A phenylalanine on a helix is the most distinctive feature of this site: an aromatic ring among acidic, basic and small neighbours. It belongs to a bacterial KTSC domain-containing protein, and the binder is a nanobody of 114 residues, numbered sequentially along its chain. The structures were modelled, and every outcome reflects how an interface was scored by prediction, not an affinity anyone measured.

Target sequence: MPVQQIRGSSAIERVAYNPLSRELSVWFSGRRRYIYSDVPAEIYQSLCEAGSAGRFVNSAVRGRFDCRADPPRRRYPD

Starting nanobody: DVQLQESGGGLVQAGGSLRLSCAASGSISSLFLVGWWRQAPGKEREFVARIIINSGPGLADSVKGRFTISIDSAENTLALQMNRLKPEDTAVYYCFAYDHNSYWGQGTQVTVSS

Folding the sequences together gives this model.
Amino acid sequence: MPVQQIRGSSAIERVAYNPLSRELSVWFSGRRRYIYSDVPAEIYQSLCEAGSAGRFVNSAVRGRFDCRADPPRRRYPD
Amino acid sequence: DVQLQESGGGLVQAGGSLRLSCAASGSISSLFLVGWWRQAPGKEREFVARIIINSGPGLADSVKGRFTISIDSAENTLALQMNRLKPEDTAVYYCFAYDHNSYWGQGTQVTVSS
């Protein structure tokens, strides 16, 4: 799947979107990847056109779509 | 469910202006994202402009400085003001909204002639 490099955001390095699974992957500068589920392609397209990817994700993605870290650096059971 | 109805499309000469409107069956300001996408013949549908709750408006680079997106709360409509239109802006323009589901209008044709 294509990976979009993000410029102008100190918090997000890159994003990728899988249109078949509707999963949005977001790589933050601290090496953590978050995968957001059930994200419409239109939300991804809006993110790619945002002036600040970090602000977009915080305002439009976080808390609105289920997400998981993958792979996590540490695992805690449950 | 949200129903969306576009209006304001038509034929206009290059350099001209049009204002598109989109009426929604529910309060537009209560939606998560509202915006405009367009599709020209033989091309994929592409982002034009959107407004997200708790975020400012965003526009595609190809239309920045020429197009303005706004919500008219009194009329409960989403508007797209299109200025300095070019033949390349010719497309069907679709109103889009998202809350938990995606909703599309039927589209309105914009044709820009030389």

The ring is the target's Phe56. Around it lie helical Glu42, Ile43, Ser46, Glu49, Arg55, Ser59 and Ala60, with Pro40, Arg64 and Phe65 in nearby loops. The starting nanobody, the first incumbent, had no reliably modelled placement on the target, so its contacts could not be read.

The first variant carried two edits, Ile53 to Leu in CDR2 and Ser102 to Pro in CDR3. It came out behind in the prediction, and the incumbent stayed. Neither version had a trustworthy pose, so contacts could not explain the drop or divide it between the edits.

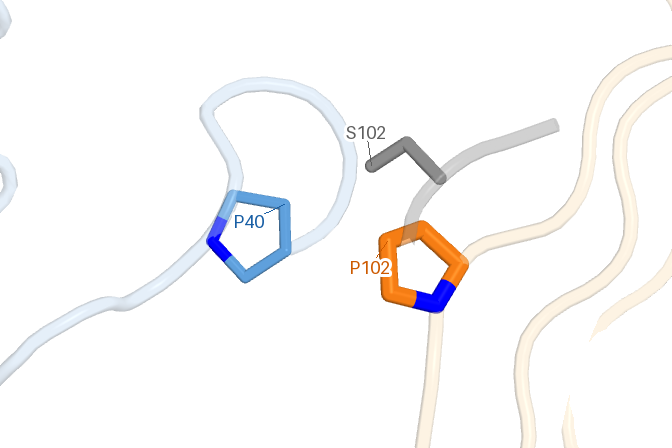
Ser102 to Pro, with the old side chain in gray, the new one in orange and the target's Pro40 in blue. Only one of the repeated predictions is pictured each time, with dashes for its possible hydrogen bonds; a bond that most other predictions lack is treated as absent in the text.

Next came a single CDR2 edit, Leu59 to Arg. It was predicted to bind about as well as the incumbent, which was kept. Swapping a greasy side chain for a charged one is a drastic change, so the level result suggests that this position was not critical, though no dependable contacts were available to confirm it.

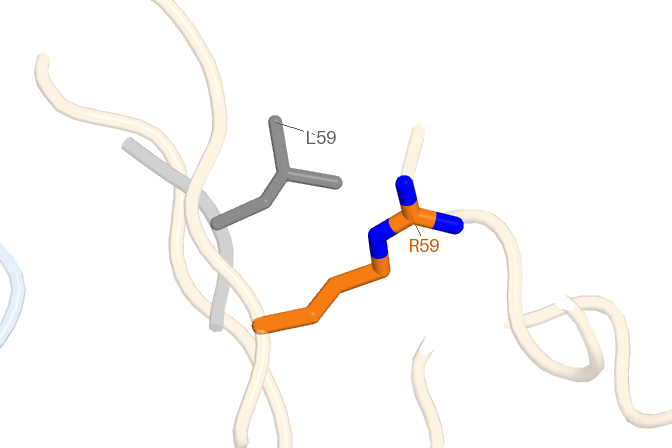
Leu59 to Arg, with no target residue close enough to be drawn.

Another variant made one edit in CDR2, Ile52 to His. It was predicted to bind worse, and the incumbent held. The pose was again unsettled; a plausible inference is that position 52 preferred a nonpolar side chain to the more polar histidine.

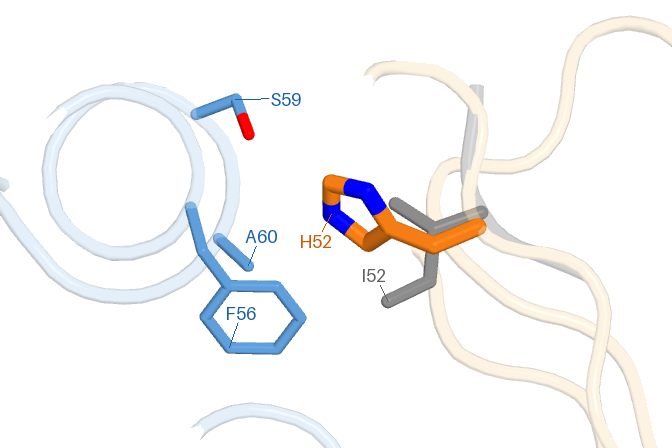
Ile52 to His, with the old binder laid onto the new pose and the target's Phe56, Ser59 and Ala60 drawn.

Three edits then arrived together: Phe32 to Leu in CDR1, Ile52 to Thr in CDR2 and Ser102 to Tyr in CDR3. The variant came out behind, leaving the incumbent in place. Threonine also made position 52 more polar, but nothing here separated its effect from the other two, and no reliable contacts were modelled.

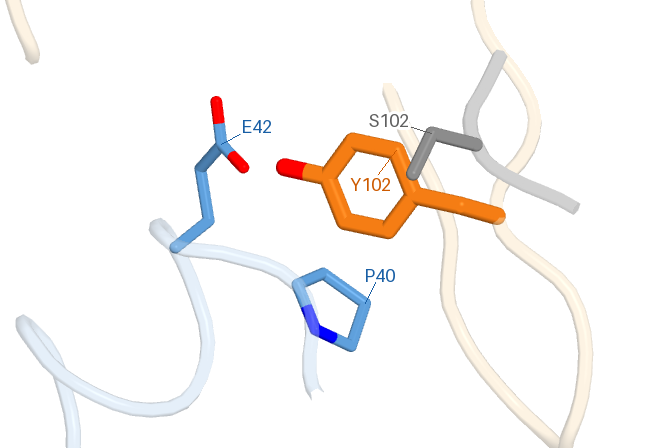
Ser102 to Tyr, shown with the target's Pro40 and Glu42.

The following variant combined Phe32 to Val in CDR1, Gly56 to Tyr in CDR2 and Phe96 to Leu in CDR3. The prediction put it level with the incumbent, which was not replaced. With no firm pose on either side, gains and losses among the three edits could have offset one another unseen.

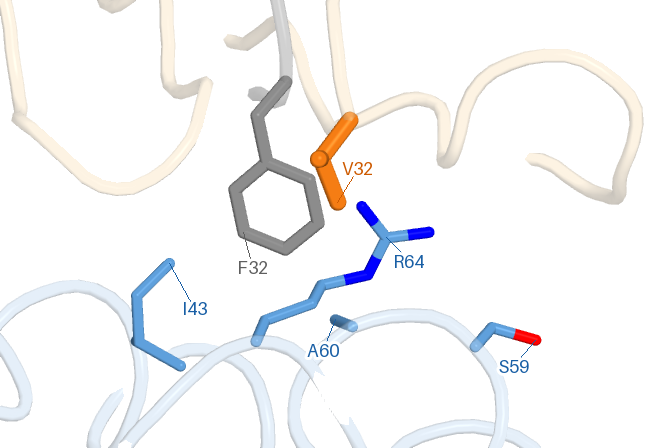
Phe32 to Val, shown with the target's Ile43, Ser59, Ala60 and Arg64.

Ile52 to Leu and Ser55 to Asp in CDR2 were next joined by His100 to Asn in CDR3. This variant was predicted to bind better and became the incumbent, now with a readable interface. Leu52 packed against the target's Phe56 and Ala60, Asp55 hydrogen-bonded to Ser59, and Asn100 only grazed Arg64. The nonpolar and polar contacts plausibly worked together, but the edits were not tested apart.

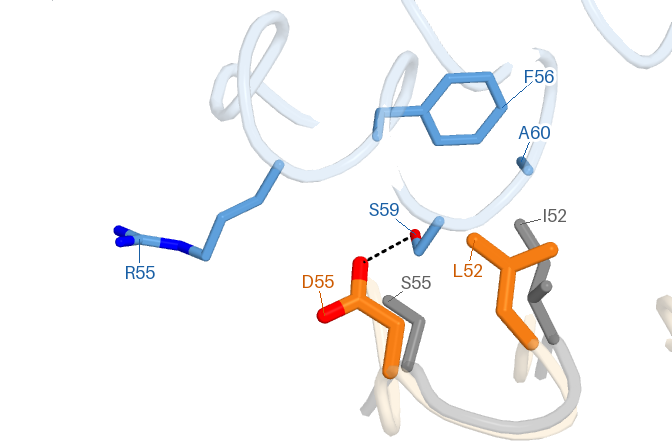
Ile52 to Leu and Ser55 to Asp, shown with the target's Arg55, Phe56, Ser59 and Ala60.

From that incumbent, Arg50 to Tyr in CDR2 was paired with Phe96 to His in CDR3. The pair was predicted to bind far worse, and neither edit was carried forward. Arg50 had packed on the target's Phe56 and Phe96 on Glu42; the variant had no dependable pose. Losing both contacts may explain the fall, but not which edit mattered more.

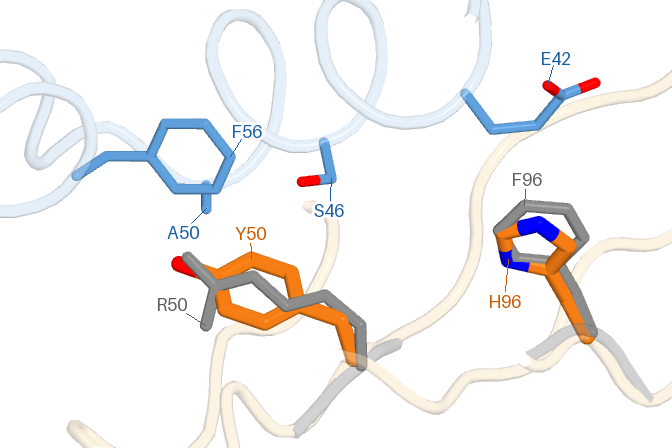
Arg50 to Tyr and Phe96 to His, with the variant laid onto the earlier design's pose and the target's Glu42, Ser46, Ala50 and Phe56 drawn.

Three CDR3 edits followed: Phe96 to Tyr, Tyr98 to Gln and Asp99 to Glu. The variant came out far behind, and the incumbent remained. Before the edits, Phe96 lay against the target's Glu42, Tyr98 packed on Pro40, Ile43 and Phe65, and Asp99 formed a salt bridge with Arg64. Afterwards no reliable pose survived. Loss of the aromatic ring at position 98 is one plausible cause, but the edits were not isolated.

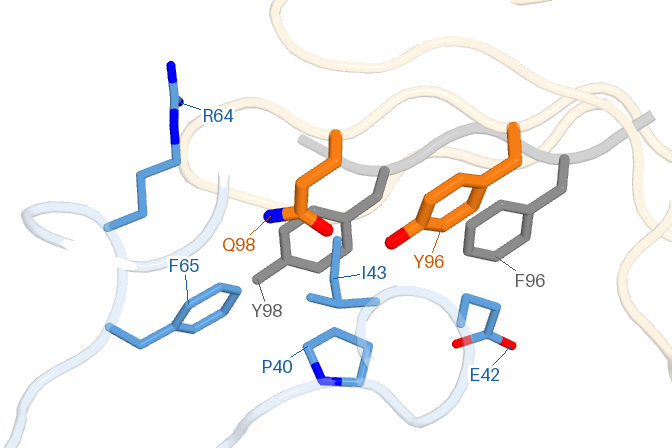
Tyr98 to Gln and Phe96 to Tyr, shown with the target's Pro40, Glu42, Ile43, Arg64 and Phe65.

Tyr98 to Trp, also in CDR3, was tested alone. It was predicted to bind about equally well, so the incumbent stayed. Trp98 kept the packing on the target's Pro40, Ile43 and Phe65 and added Arg64. Elsewhere, the binder's Phe32 gained packing on Ser59, while Phe47 lost its contact with Ser46 and Asp61 came near the like-charged Glu49. One large aromatic ring apparently substituted for another without net benefit.

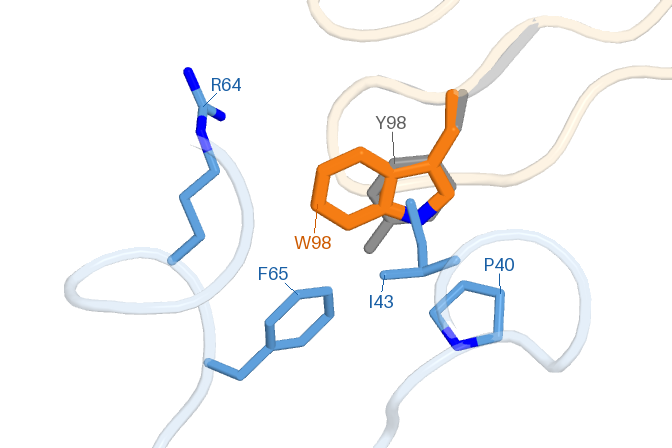
Tyr98 to Trp, shown with the target's Pro40, Ile43, Arg64 and Phe65.

A single CDR3 edit, Phe96 to Leu, came next. It was predicted to bind worse, and Phe96 was retained. The phenylalanine had packed on the target's Glu42, whereas the leucine variant had no confident placement. Leucine is also nonpolar, so the inference is that the aromatic ring's size or shape mattered here.

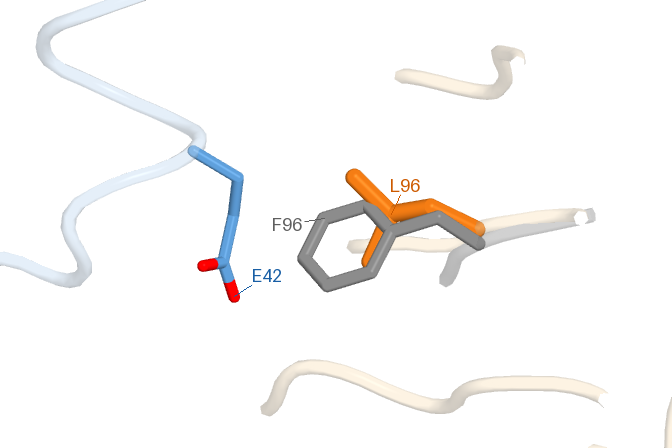
Phe96 to Leu, shown with the target's Glu42.

Phe96 to Gln was then combined with Asp99 to Phe, both in CDR3. The variant came out far behind, and the incumbent was unchanged. The edits removed an aromatic ring beside the target's Glu42 and a negative charge paired with Arg64. Either loss could have hurt; with the pose no longer reliable, their shares could not be told apart.

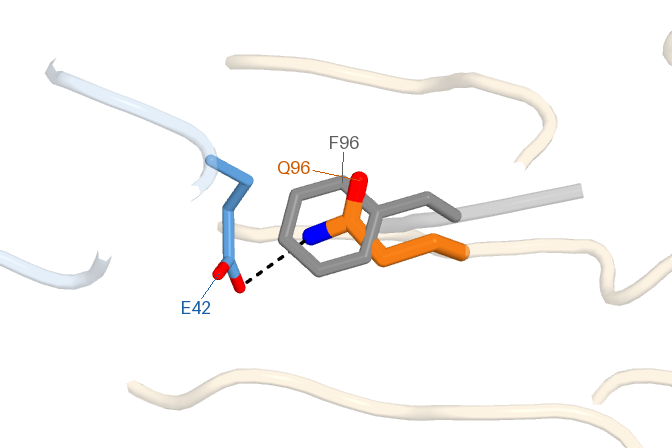
Phe96 to Gln, shown with the target's Glu42.

Phe32 to Val in CDR1 was next combined with Tyr98 to Phe in CDR3. Together they were predicted to bind better, and the variant became the incumbent. Val32 kept the packing on the target's Ala60 and Arg64, while Phe98 held Ile43 and Phe65 but lost Pro40. Leu33 now packed on Phe56, and Arg50 hydrogen-bonded to the backbone of Ser46. Against that, Asp99 lost its salt bridge with Arg64, Phe47 its contact with Ser46 and Leu52 its contact with Ala60, and Asp61 sat near Glu49. The contacts were mixed and did not clearly account for the gain.

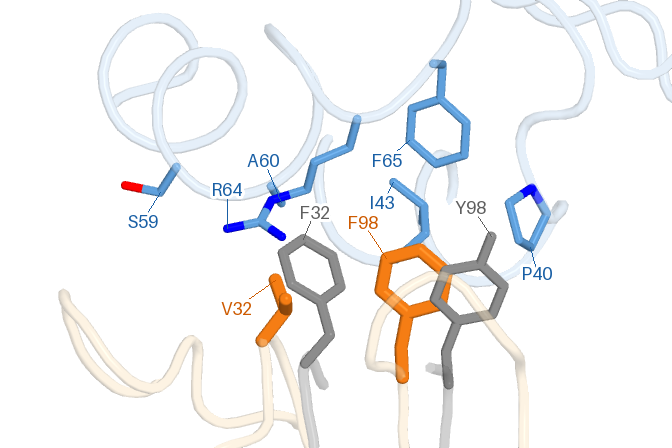
Tyr98 to Phe and Phe32 to Val, shown with the target's Pro40, Ile43, Ser59, Ala60, Arg64 and Phe65.

Three CDR2 edits were then made at once: Arg50 to Trp, Leu52 to Glu and Asp55 to Glu. The variant was predicted to bind far worse and was set aside. In the incumbent, Arg50 packed on the target's Ser46 and Phe56, Leu52 packed on Phe56 and Ser59, and Asp55 formed a salt bridge with Arg55. None of this remained in a dependable pose. A charged glutamate in place of Leu52 was a likely problem beside Phe56, though not an isolated one.

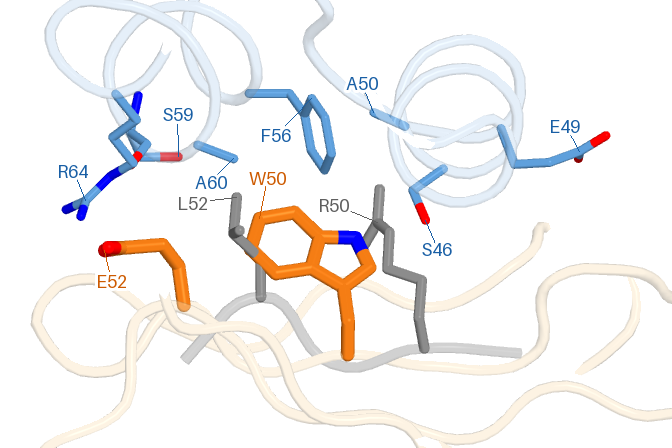
Arg50 to Trp and Leu52 to Glu, shown with the target's Ser46, Glu49, Ala50, Phe56, Ser59, Ala60 and Arg64.

Phe98 to His was a lone edit in CDR3. It came out behind in the prediction, so Phe98 stayed. His98 still packed on the target's Ile43 and Phe65 and even gained a hydrogen bond to the backbone of Ala60, while the binder's Phe96 picked up Ile43. The added contacts did not explain the loss; histidine's greater polarity may have suited this nonpolar patch less well.

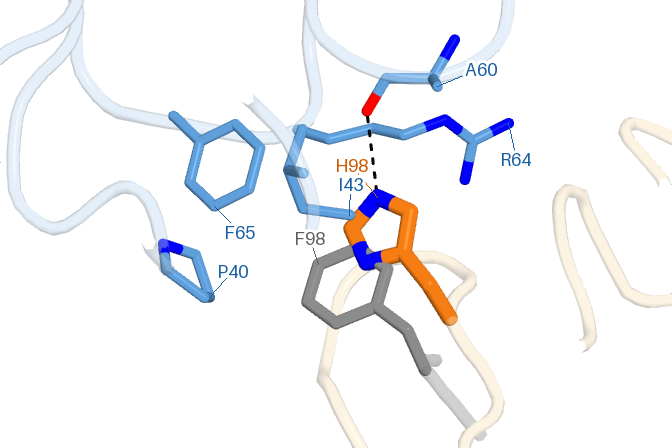
Phe98 to His, shown with the target's Pro40, Ile43, Ala60, Arg64 and Phe65.

Arg50 to Tyr returned, this time alone. It was predicted to bind far better and became the incumbent. Arg50 had hydrogen-bonded to the backbone of the target's Ser46 and packed on Ser46 and Phe56; Tyr50 gave up that bond, kept the packing and added Glu49. An aromatic ring probably suited Phe56 better than a charged chain. The earlier failure of this edit had included Phe96 to His and a different incumbent.

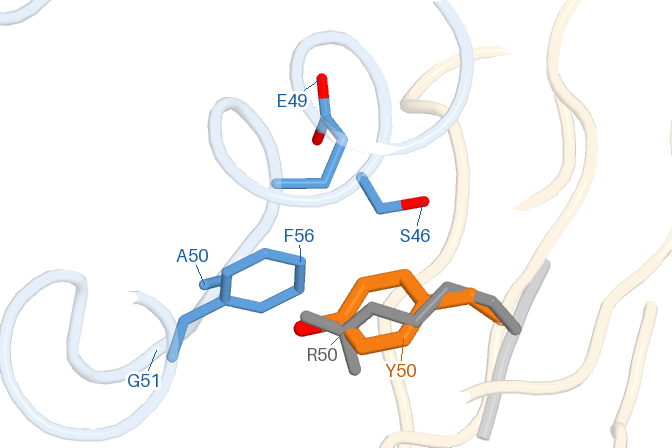
Arg50 to Tyr, shown with the target's Ser46, Glu49, Ala50, Gly51 and Phe56.

Val32 to Arg in CDR1 was then joined with Leu52 to Lys in CDR2. The pair was predicted to bind far worse, and the incumbent stood. The binder shifted to a different pose: Arg32 neared the like-charged Arg22 of the target and formed a salt bridge with Asp38, while Lys52 hydrogen-bonded to the backbone of Arg64 and packed on Phe65. Two new positive charges probably disrupted the nonpolar packing around Phe56 and Ala60.

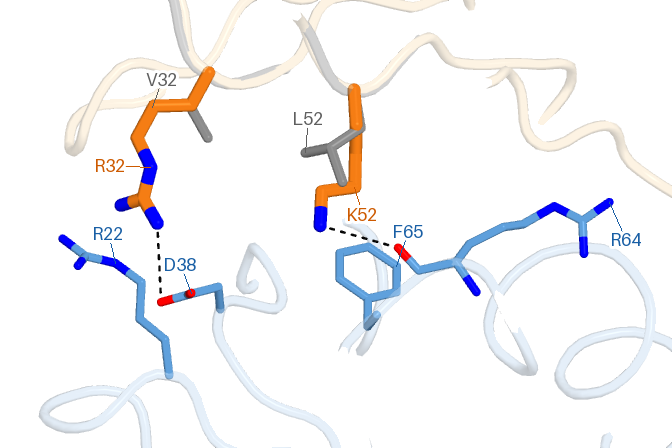
Leu52 to Lys and Val32 to Arg, with the old binder laid onto the new pose and the target's Arg22, Asp38, Arg64 and Phe65 drawn.

Another CDR2 variant carried Asn54 to Tyr, Asp55 to Trp and Gly58 to Asn. It came out far behind, and the incumbent was kept. Tyr54 found no steady contact. Trp55 still packed on the target's Arg55 and hydrogen-bonded to Ser59, but the salt bridge was gone. Asn58 grazed Glu49, Ala50 and Gly51. Elsewhere, Tyr50 lost Glu49 but gained a hydrogen bond to the backbone of Ser46, and Asp99's backbone bonded to Arg64. Losing the negative charge opposite Arg55 was a plausible cause, though the edits came together.

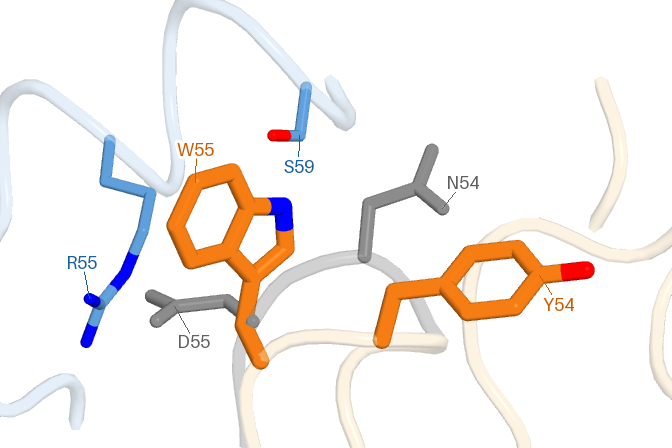
Asp55 to Trp and Asn54 to Tyr, shown with the target's Arg55 and Ser59.

The overall best was therefore the variant that introduced Tyr50 alone, predicted to bind far better than the starting nanobody and modelled with a confident interface.

Best design: DVQLQESGGGLVQAGGSLRLSCAASGSISSLVLVGWWRQAPGKEREFVAYILINDGPGLADSVKGRFTISIDSAENTLALQMNRLKPEDTAVYYCFAFDNNSYWGQGTQVTVSS

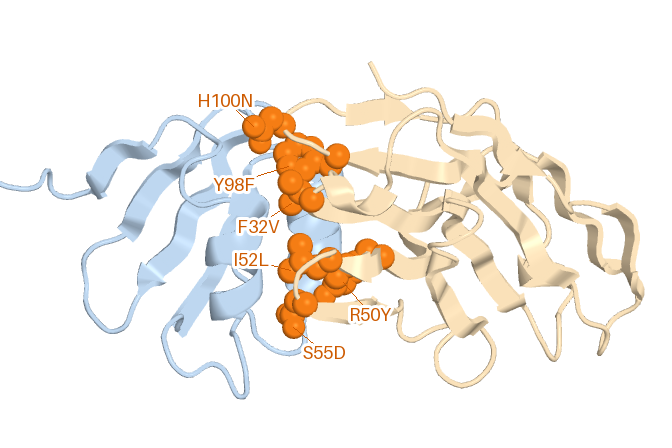
The whole complex, with the target in pale blue, the binder in pale orange and the side chains that differ from the start as orange spheres.

For this target, the predictions favored a mostly nonpolar and aromatic centre with a few well-placed polar contacts at its edge. Position 50 had the clearest single-edit gain: tyrosine beat arginine against Phe56, while tryptophan failed only in company. Position 52 favored leucine near Phe56 and Ser59; histidine lost to isoleucine on its own, and threonine, glutamate and lysine all appeared in losing combinations.

In CDR3, phenylalanine at 96 was favored beside Glu42, since leucine alone was worse once the pose was reliable. Position 98 favored an aromatic, nonpolar side chain against Ile43 and Phe65: tryptophan matched tyrosine, and histidine lost to phenylalanine. Phenylalanine's edge over tyrosine was less certain because it arrived with Val32.

Asp55 offered a charge match for Arg55, and Asn100 a hydrogen bond to Arg64, but neither edit was tested alone. Val32 packed well on Ala60 and Arg64, with the same caveat. Framework residues also contributed, notably Trp37 at Glu42 and Gln45, and Lys64 in a salt bridge with Glu49; Asp61 sat less comfortably near that same glutamate. The predictions advised against placing charge at position 52, polar replacements at 96 or 98, and, more tentatively, positive charge at 32 or loss of the negative charge at 55.